Client: The target is methylated-DNA--[protein]-cysteine S-methyltransferase from an Acidimicrobiaceae bacterium.

Target sequence: MLSRKVVEMAAVSEKISVDLASFQSPFGKVLYAYSKVGLSALGFGEEFEELSIPSRFEPSGKVTISEPIDTALTEYFDGSPNSLDRVDLDLAESGFYSKCRVELRRIPFGRTVTYGGLAALAGNPRAYRAAASACSSNPVPLFIPCHRVISSDGSMGGYAFGTALKASLLAFEAKSSGN

Starting nanobody sequence: QVQLQESGGGLVQAGGSLRLSCAASGGIISEASMAWFRQAPGKAREFAAGIFSIDGSTDYEDSVKGRFTISRDNAKNTMYLQMNSLKPEDTAVYYCAAGFFKNRKVLKNERFYVYWGKGTQVTVSS

Backbone model:
Amino acid sequence: MLSRKVVEMAAVSEKISVDLASFQSPFGKVLYAYSKVGLSALGFGEEFEELSIPSRFEPSGKVTISEPIDTALTEYFDGSPNSLDRVDLDLAESGFYSKCRVELRRIPFGRTVTYGGLAALAGNPRAYRAAASACSSNPVPLFIPCHRVISSDGSMGGYAFGTALKASLLAFEAKSSGN
Amino acid sequence: QVQLQESGGGLVQAGGSLRLSCAASGGIISEASMAWFRQAPGKAREFAAGIFSIDGSTDYEDSVKGRFTISRDNAKNTMYLQMNSLKPEDTAVYYCAAGFFKNRKVLKNERFYVYWGKGTQVTVSS
């Protein structure tokens, strides 16, 4: 009989089942995938084929709303500053990217940091390219708020779903928080 | 970067008309929802009129409905506000604004608009 540790490692190697759902936001349709652990992928798009789901997950074939995620998104787009923080995430994480995403999640609603600032918060102030890569490869935008990271000159930088959406999210947050 | 510039404000007698213009640069207004907001002395900035990007539908604040007409000229990349039958209560700084929201209608809260002009003063004398 395999040890408990070996059995747990074998179970981790299997693909994790995720359900799919959509949410209508003021700035476009949101598509998301979630496991029993938590939110696994999120993107702006019209069809589920546009959602980039990490390879460790496998769609179940079910399209059904997650009440915690749907409620959090509803509250966020109503201007509530902390609604997304309570949703559990199902991320495969190690190394510098994990440190970046922990610090990303701490950036307050309505506030921004620079890519260099994010790198410094994550423990390596010279690693601004790696910090930018952590943003561009973020599997769960909004919930890990990579839209709150900007260039040092105040310009938008990039965003996976376009700079107009990034600007809209930042303006929405600033005006909802009184900034 | 999108920039918005208002023009056409000024002093007008009650019952008169003005046409405000909002010229856009660095972006295409047909891809944006556009609106006019106004701020009367001592008051919060309030929605006046808007036009939705996708279907061109319009919406108006009740106090200006029937007197104000919002329109756009995509070839000139310019939005207009035709203001008729002006009243002293219409005295305000008028701001044009652009947003990229994708709801099925004009949104009236300023938090949905990302680019703003500097405003143009409209003064309606009695």
């Amino acid at each position: 009989m395999l040890s408990r540790k070996v059995v747990e490692m074998a179970a981790v190697s299997e693909k994790i089942s995720v359900d799919l759902a959509s949410f209508q936001s003021p700035f476009g349709k949101v598509l998301y995938a979630y496991s029993k652990v938590g939110l696994s992928a999120l993107g702006f798009g019209e069809e589920f084929e546009e959602l980039s789901i990490p390879s460790r997950f496998e769609p179940s074939g079910k399209v059904t709303i997650s009440e915690p995620i749907d409620t959090a998104l509803t509250e966020y787009f109503d201007g509530s500053p902390n609604s997304l923080d309570r949703v559990d995430l199902d991320l495969a994480e190690s190394g510098f990217y994990s440190k970046c995403r922990v610090e990303l999640r701490r950036i307050p609603f309505g506030r921004t940091v620079t890519y260099g600032g994010l790198a410094a918060l994550a423990g390596n102030p010279r690693a601004y390219r790696a910090a930018a890569s952590a943003c561009s490869s973020n599997p769960v935008p909004l919930f890990i708020p990579c839209h709150r990271v900007i260039s040092s000159d105040g310009s938008m930088g990039g965003y996976a779903f376009g700079t107009a959406l990034k600007a809209s999210l930042l303006a929405f947050e600033a005006k909802s928080s009184g900034n | 970067q999108v920039q918005l510039q208002e023009s056409g404000g000024g002093l007008v007698q009650a019952g008169g008309s003005l046409r405000l213009s909002c010229a856009a640069s660095g972006g295409i207004i047909s891809e944006a929802s556009m609106a006019w907001f106004r701020q009367a002395p001592g008051k919060a900035r309030e929605f006046a009129a808007g036009i939705f990007s996708i279907d061109g539908s319009t919406d108006y604040e009740d106090s200006v409905k029937g007197r104000f007409t919002i329109s756009r000229d995509n070839a000139k990349n310019t939005m207009y506000l035709q203001m008729n039958s002006l009243k002293p209560e219409d005295t305000a700084v008028y701001y044009c604004a652009a947003g990229f929201f994708k709801n099925r209608k004009v949104l009236k809260n300023e938090r949905f608009y990302v680019y703003w002009g500097k405003g143009t003063q409209v003064t309606v004398s009695s």

Consultant: All structures and binding outcomes here are computed predictions, not measurements.

Client: Round one is A32->Y, R104->P and V114->A, numbering sequentially along the chain. Does the binder hold onto the target any differently?

Consultant: Yes, it is predicted to hold better, and becomes the template, the best design so far and the base for further edits. In CDR1, Y32 gains packing on target A164. In CDR3, P104 makes no steady contact, while the smaller A114 keeps target A167 but gives up S168 and A171. Binder F100 gains target L165 and a backbone hydrogen bond to S168, and binder R111 pairs backbones with target F172. The loop may be seating better, though no single edit can take the credit.

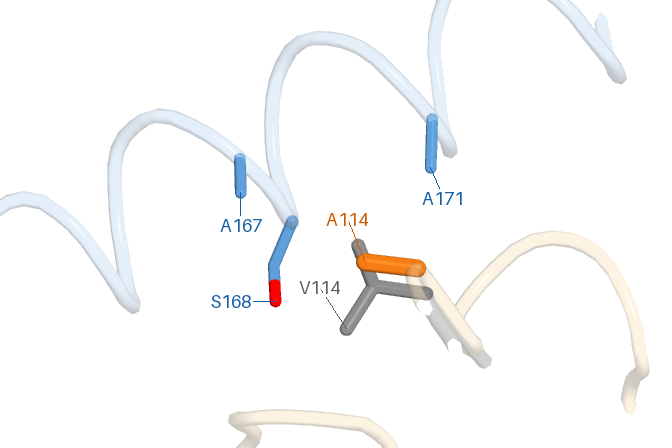
V114->A beside target A167, S168 and A171, with the old side chain gray, the new one orange and target residues blue. Here and below, any dashes link polar atoms that lie close in one sampled model; only those that persist from model to model count as bonds in the text.

Client: In round two, does Y115->L help or hurt?

Consultant: It hurts predicted binding, so the template stays. Binder Y115 only grazes target A167, and leucine makes no lasting contact. So small a loss explains little; the ring may help support CDR3.

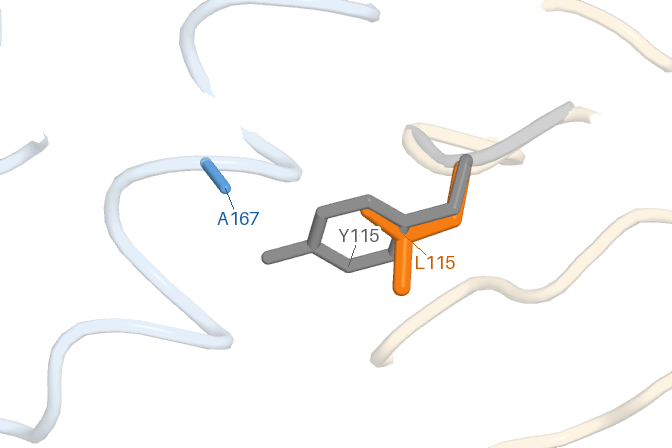
Y115->L beside target A167.

Client: Would round three's variant, F100->H with Y115->L, outcompete the template?

Consultant: No, it is expected to lose. H100 keeps the packing on target A164 and L165 and the backbone bond to S168, while L115 again misses target A167. Since Y115->L loses on its own, we can't blame the more polar histidine.

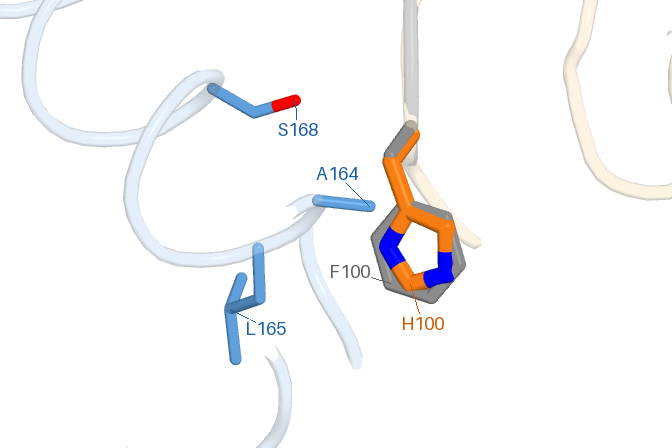
F100->H beside target A164, L165 and S168.

Client: Is complex formation favoured or disfavoured by round four's R111->K, F112->Y and A114->L?

Consultant: Strongly disfavoured in the prediction, with no reliable binding pose. In the template, R111 hydrogen-bonds to target D78, F172 and S176, F112 nestles against target P26, F27 and F172, and A114 meets target A167. Lysine offers fewer hydrogen bond donors, tyrosine brings a hydroxyl to a nonpolar patch, and leucine adds bulk. Any of these could be responsible.

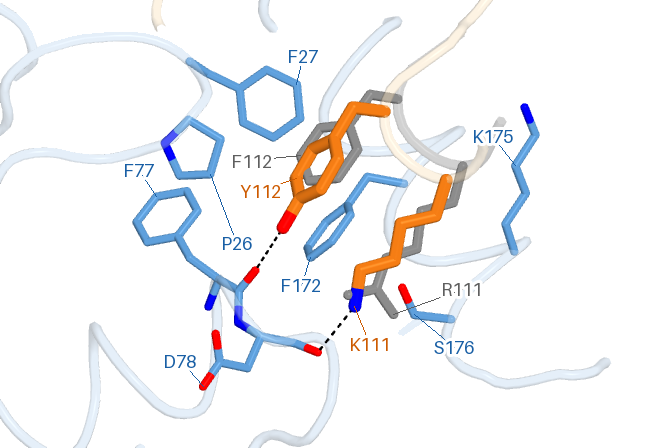
R111->K and F112->Y with target P26, F27, D78, F172 and S176.

Client: Round five is Y32->F and K102->I. Should I be worried or hopeful?

Consultant: Worried: predicted binding is much worse, and the binder can't be placed confidently. Template Y32 rests on target A164, while K102 pairs backbones with target P26 and lies against F27 and G28. Isoleucine's branching might disturb that pairing, but the lost tyrosine hydroxyl could also matter.

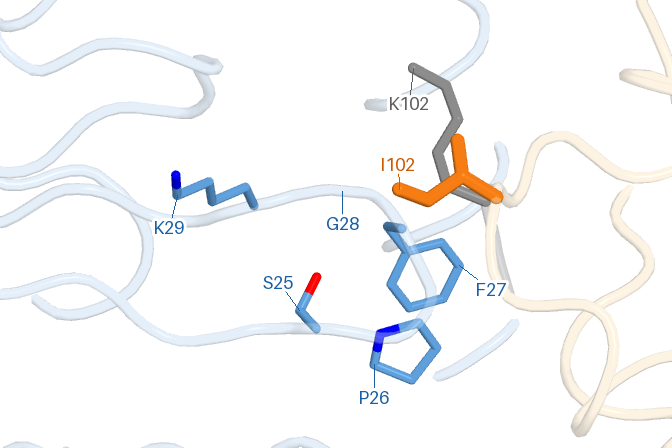
K102->I beside target P26, F27 and G28.

Client: If we swap in I29->F and K108->A for round six, does the binder's hold change?

Consultant: Yes, the modelled hold improves, and both edits join the template. Neither position touches the target steadily, before or after. Elsewhere, binder Y115 settles onto target A167 and binder F101 leaves target F27. The contacts don't explain the gain, which may come indirectly through loop shape.

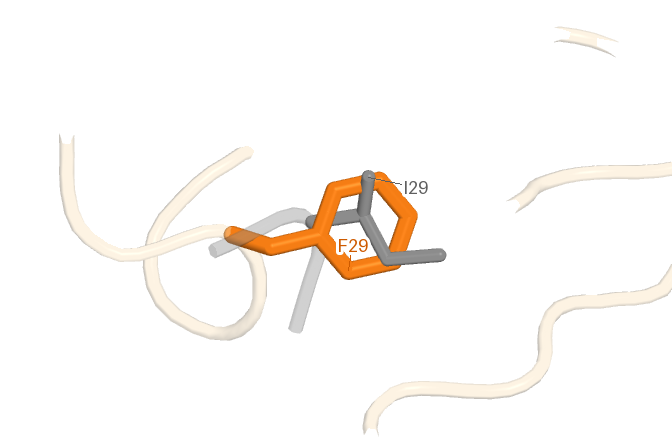
I29->F, with no target residue near enough to draw.

Client: Do K102->Y, F112->I and Y115->D help or hurt in round seven?

Consultant: They hurt predicted binding badly, leaving no trustworthy pose. All three alter contacts: K102 with the target's P26 to G28 loop, F112 with the patch around target F27 and F172, and Y115 with target A167. Losing two packing rings and putting a charge by a nonpolar alanine could both be costly, but the effects can't be separated.

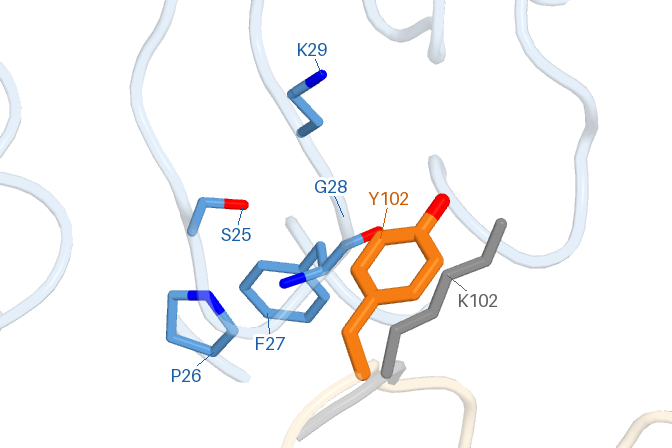
K102->Y, laid onto the template's pose, beside target P26, F27 and G28.

Client: Would round eight's F112->G variant outcompete the template?

Consultant: No, it is predicted to lose by a wide margin. Glycine makes a backbone hydrogen bond to target S168 but has no side chain to cover P26, F27 and F172. Binder N103 and R111 also lose their backbone pairings with target P26 and F172, respectively. New packing by binder F101, V106 and R111 doesn't compensate, which suggests the ring anchors the loop.

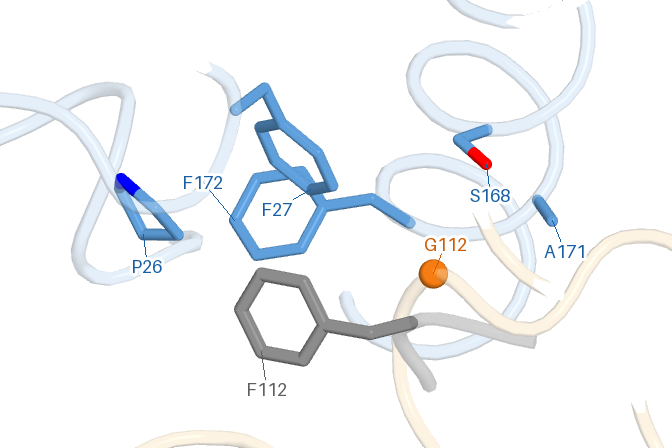
F112->G with target P26, F27, S168 and F172.

Client: In round nine, do R111->L and Y115->H favour or disfavour the complex?

Consultant: They heavily disfavour it, as modelled. L111 still touches target K175, but loses F172 and the hydrogen bond to S176, and H115 only brushes target A167. Leucine probably can't replace arginine's reach and polar tip, though both edits may contribute.

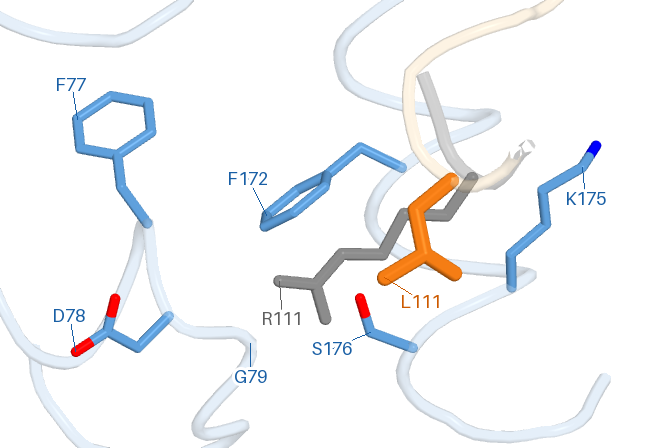
R111->L with target D78, F172, K175 and S176.

Client: Round ten brings F100->L, R111->T and F112->L. How should I feel about binding?

Consultant: Concerned, as it is predicted to fall sharply, with no dependable pose. The template's rings cover target A164 and L165 on one side and P26, F27 and F172 on the other, while its arginine reaches target S176. Smaller side chains may leave these surfaces poorly covered.

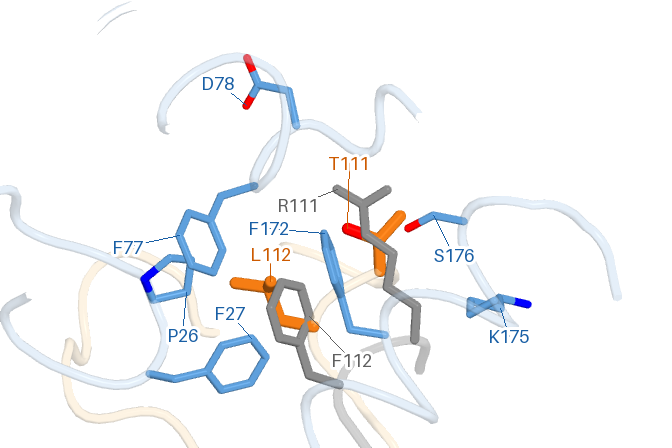
R111->T and F112->L with target P26, F27, F172, K175 and S176.

Client: With F52->N in round eleven, does the binder hold on any differently?

Consultant: Yes, its predicted hold is far weaker. Neither residue at this CDR2 position makes steady target contact, and the only contact change is binder F101 regaining target F27, which doesn't explain the drop. Perhaps F52 supports the binding loops from within the nanobody.

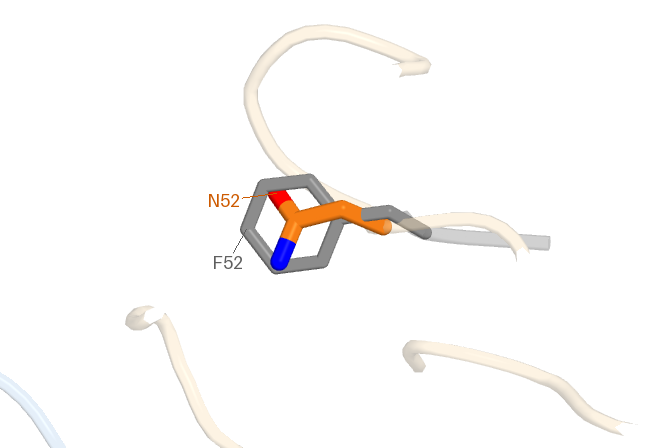
F52->N, with no target residue close enough to show.

Client: Round twelve pairs R111->P with A114->G. Help or hurt?

Consultant: They hurt greatly in the prediction, and no convincing pose emerges. Template R111 pairs backbones with target F172 and bonds to S176, while A114 touches target A167. Proline lacks both a backbone NH and a polar tip, and glycine trades a packing methyl for flexibility, so either could unsettle CDR3.

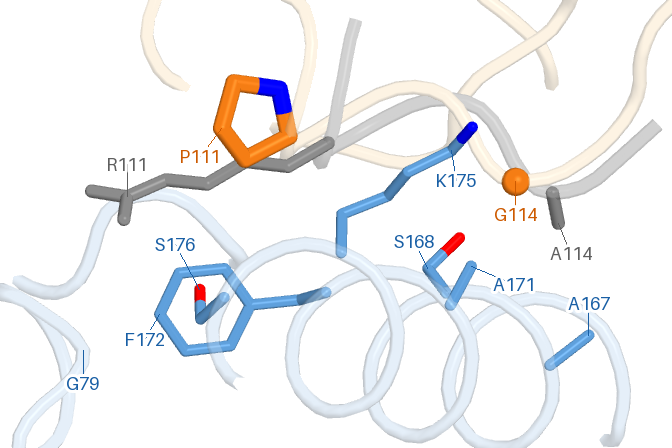
R111->P and A114->G with target A167, F172, K175 and S176.

Client: Would F100->W with N109->D outcompete the template in round thirteen?

Consultant: Yes, the prediction is that it would, and both edits carry forward. W100 keeps target A164, L165 and the backbone bond to S168, and also reaches F27. Binder F101 gains packing on target F27, and binder R111 on target S176. Meanwhile, Y32 leaves target A164, and A114 and Y115 stop packing on target A167. The larger ring plausibly bridges the target's helix and loop, though the edit at 109, without steady contact before or after, may contribute.

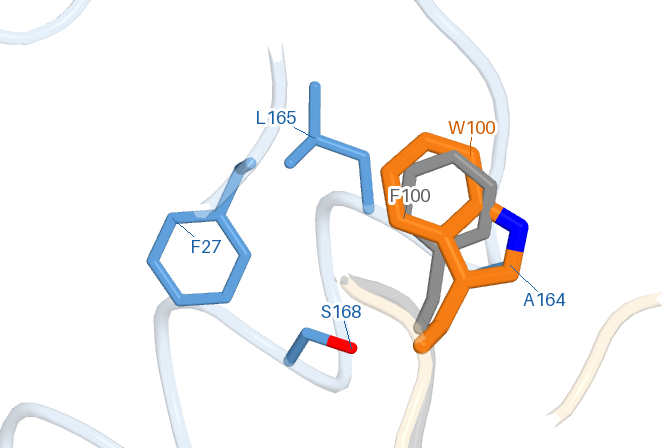
F100->W with target F27, A164, L165 and S168.

Client: Is complex formation favoured or disfavoured by F112->M in round fourteen?

Consultant: Strongly disfavoured, by prediction, with the binder's placement uncertain. Methionine is hydrophobic too, so the patch of target P26, F27 and F172 seems to need more than that, probably phenylalanine's flat, rigid ring.

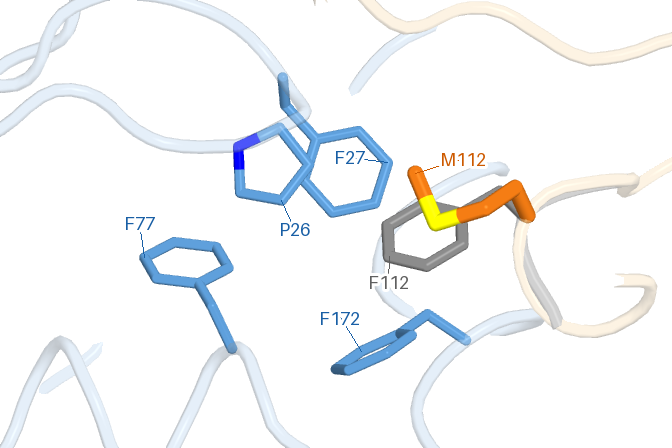
F112->M, laid onto the template's pose, with target P26, F27, F77 and F172.

Client: Should I welcome or worry about round fifteen's F101->M, N103->S and R111->G?

Consultant: Worry, since computed binding is far worse and no pose is credible. Template F101 leans on target F27, N103 pairs backbones with target P26, and R111 links target D78, F172, K175 and S176. Removing the arginine side chain is a plausible cause, but it isn't isolated.

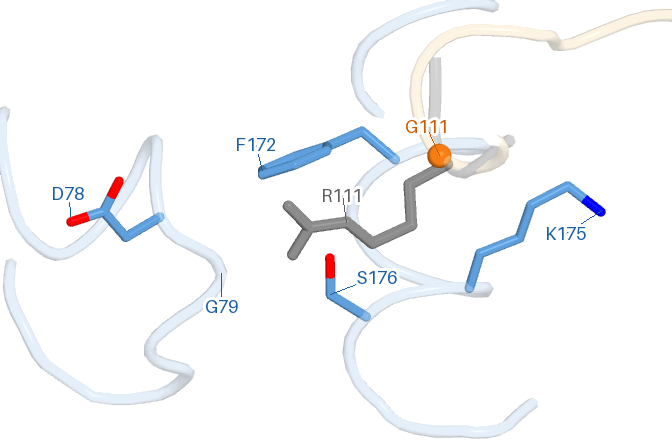
R111->G, laid onto the template's pose, with target D78, F172, K175 and S176.

Client: If round sixteen swaps in W100->I, F112->L and Y115->I, is the hold any different?

Consultant: Yes, it is predicted to be much weaker. I100 loses target F27 and the bond to S168, and I115 has no steady contact. Binder N103 stops packing on target P26, and binder R111 loses its backbone pairing with target F172. L112 meets the same residues as phenylalanine, though perhaps less snugly.

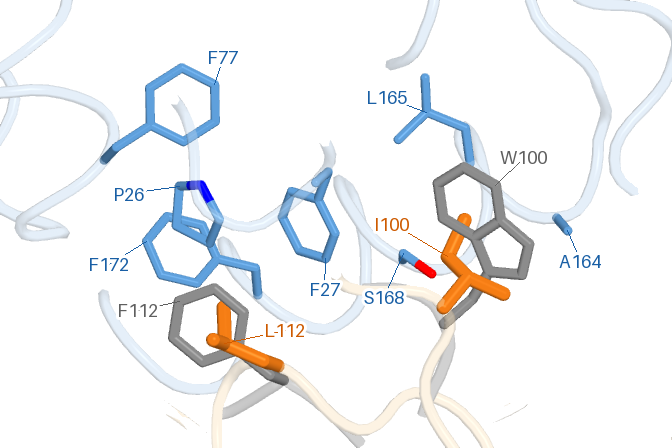
W100->I and F112->L with target P26, F27, A164, L165, S168 and F172.

Client: Do W100->L and R111->Q help or hurt in round seventeen?

Consultant: They hurt severely, as modelled, leaving no clear pose. Leucine probably can't span target F27 and L165 as tryptophan does. Glutamine can hydrogen-bond, but is shorter than arginine and may not reach both target D78 and S176.

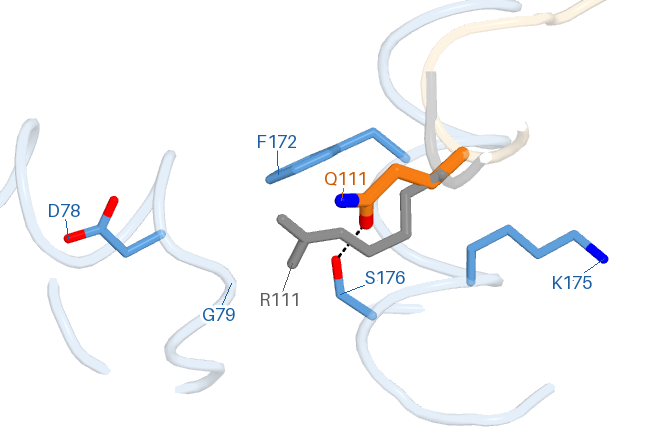
R111->Q with target D78, F172, K175 and S176.

Client: Would round eighteen's N103->D variant outcompete the template?

Consultant: Yes, it is expected to, and it becomes the template. D103 keeps the same packing and backbone pairing with target P26, so contacts don't explain the gain. Aspartate has nearly the same shape, which hints at an effect of its negative charge.

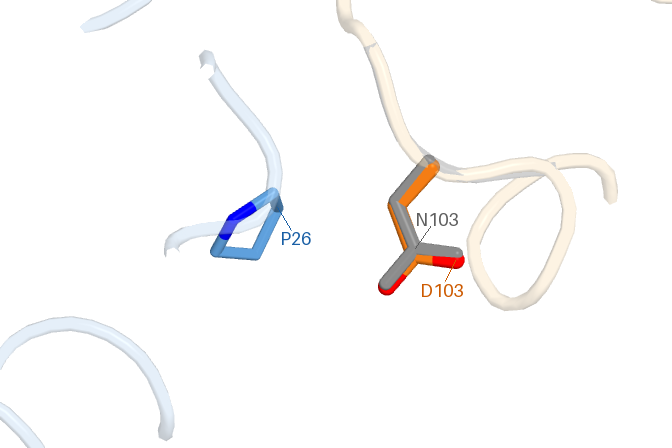
N103->D beside target P26.

Client: Which design is best overall?

Consultant: That one, predicted to bind far better than the start, with a confidently modelled interface. It carries I29->F, A32->Y, F100->W, N103->D, R104->P, K108->A, N109->D and V114->A.

Final sequence: QVQLQESGGGLVQAGGSLRLSCAASGGIFSEYSMAWFRQAPGKAREFAAGIFSIDGSTDYEDSVKGRFTISRDNAKNTMYLQMNSLKPEDTAVYYCAAGWFKDPKVLADERFYAYWGKGTQVTVSS

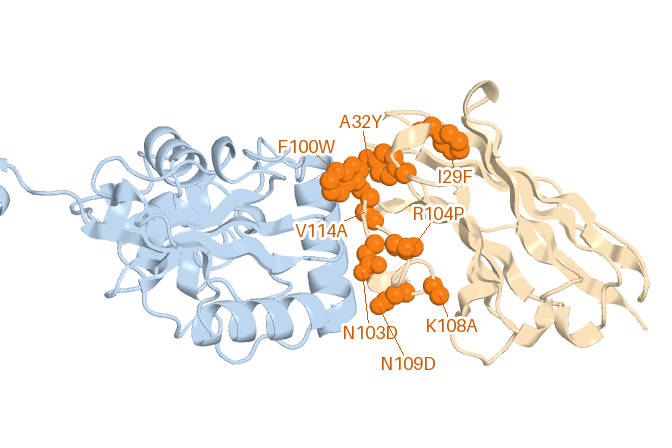
The final complex, with the target pale blue, the binder pale orange and side chains that differ from the start as orange spheres.

Client: So what does this target want from a binder?

Consultant: The predictions favour a CDR3 that spans the target's P26 to G28 loop and its helical surface from A164 to S176. The clearest preference is phenylalanine at binder 112, against target P26, F27 and F172. They also favour tryptophan at 100, bridging target F27 and L165, and arginine at 111, reaching the target's D78 backbone and S176, although neither position is edited alone. Binder F101 covers target F27, while K102 and D103 pair backbones with target P26, and aspartate beats asparagine at 103.

The better designs also keep a small alanine at 114, and retain F52 and Y115 despite their having little or no target contact. Avoid trading the aromatic rings for smaller or more flexible side chains, shortening R111, or assuming that a residue outside the interface is free to change.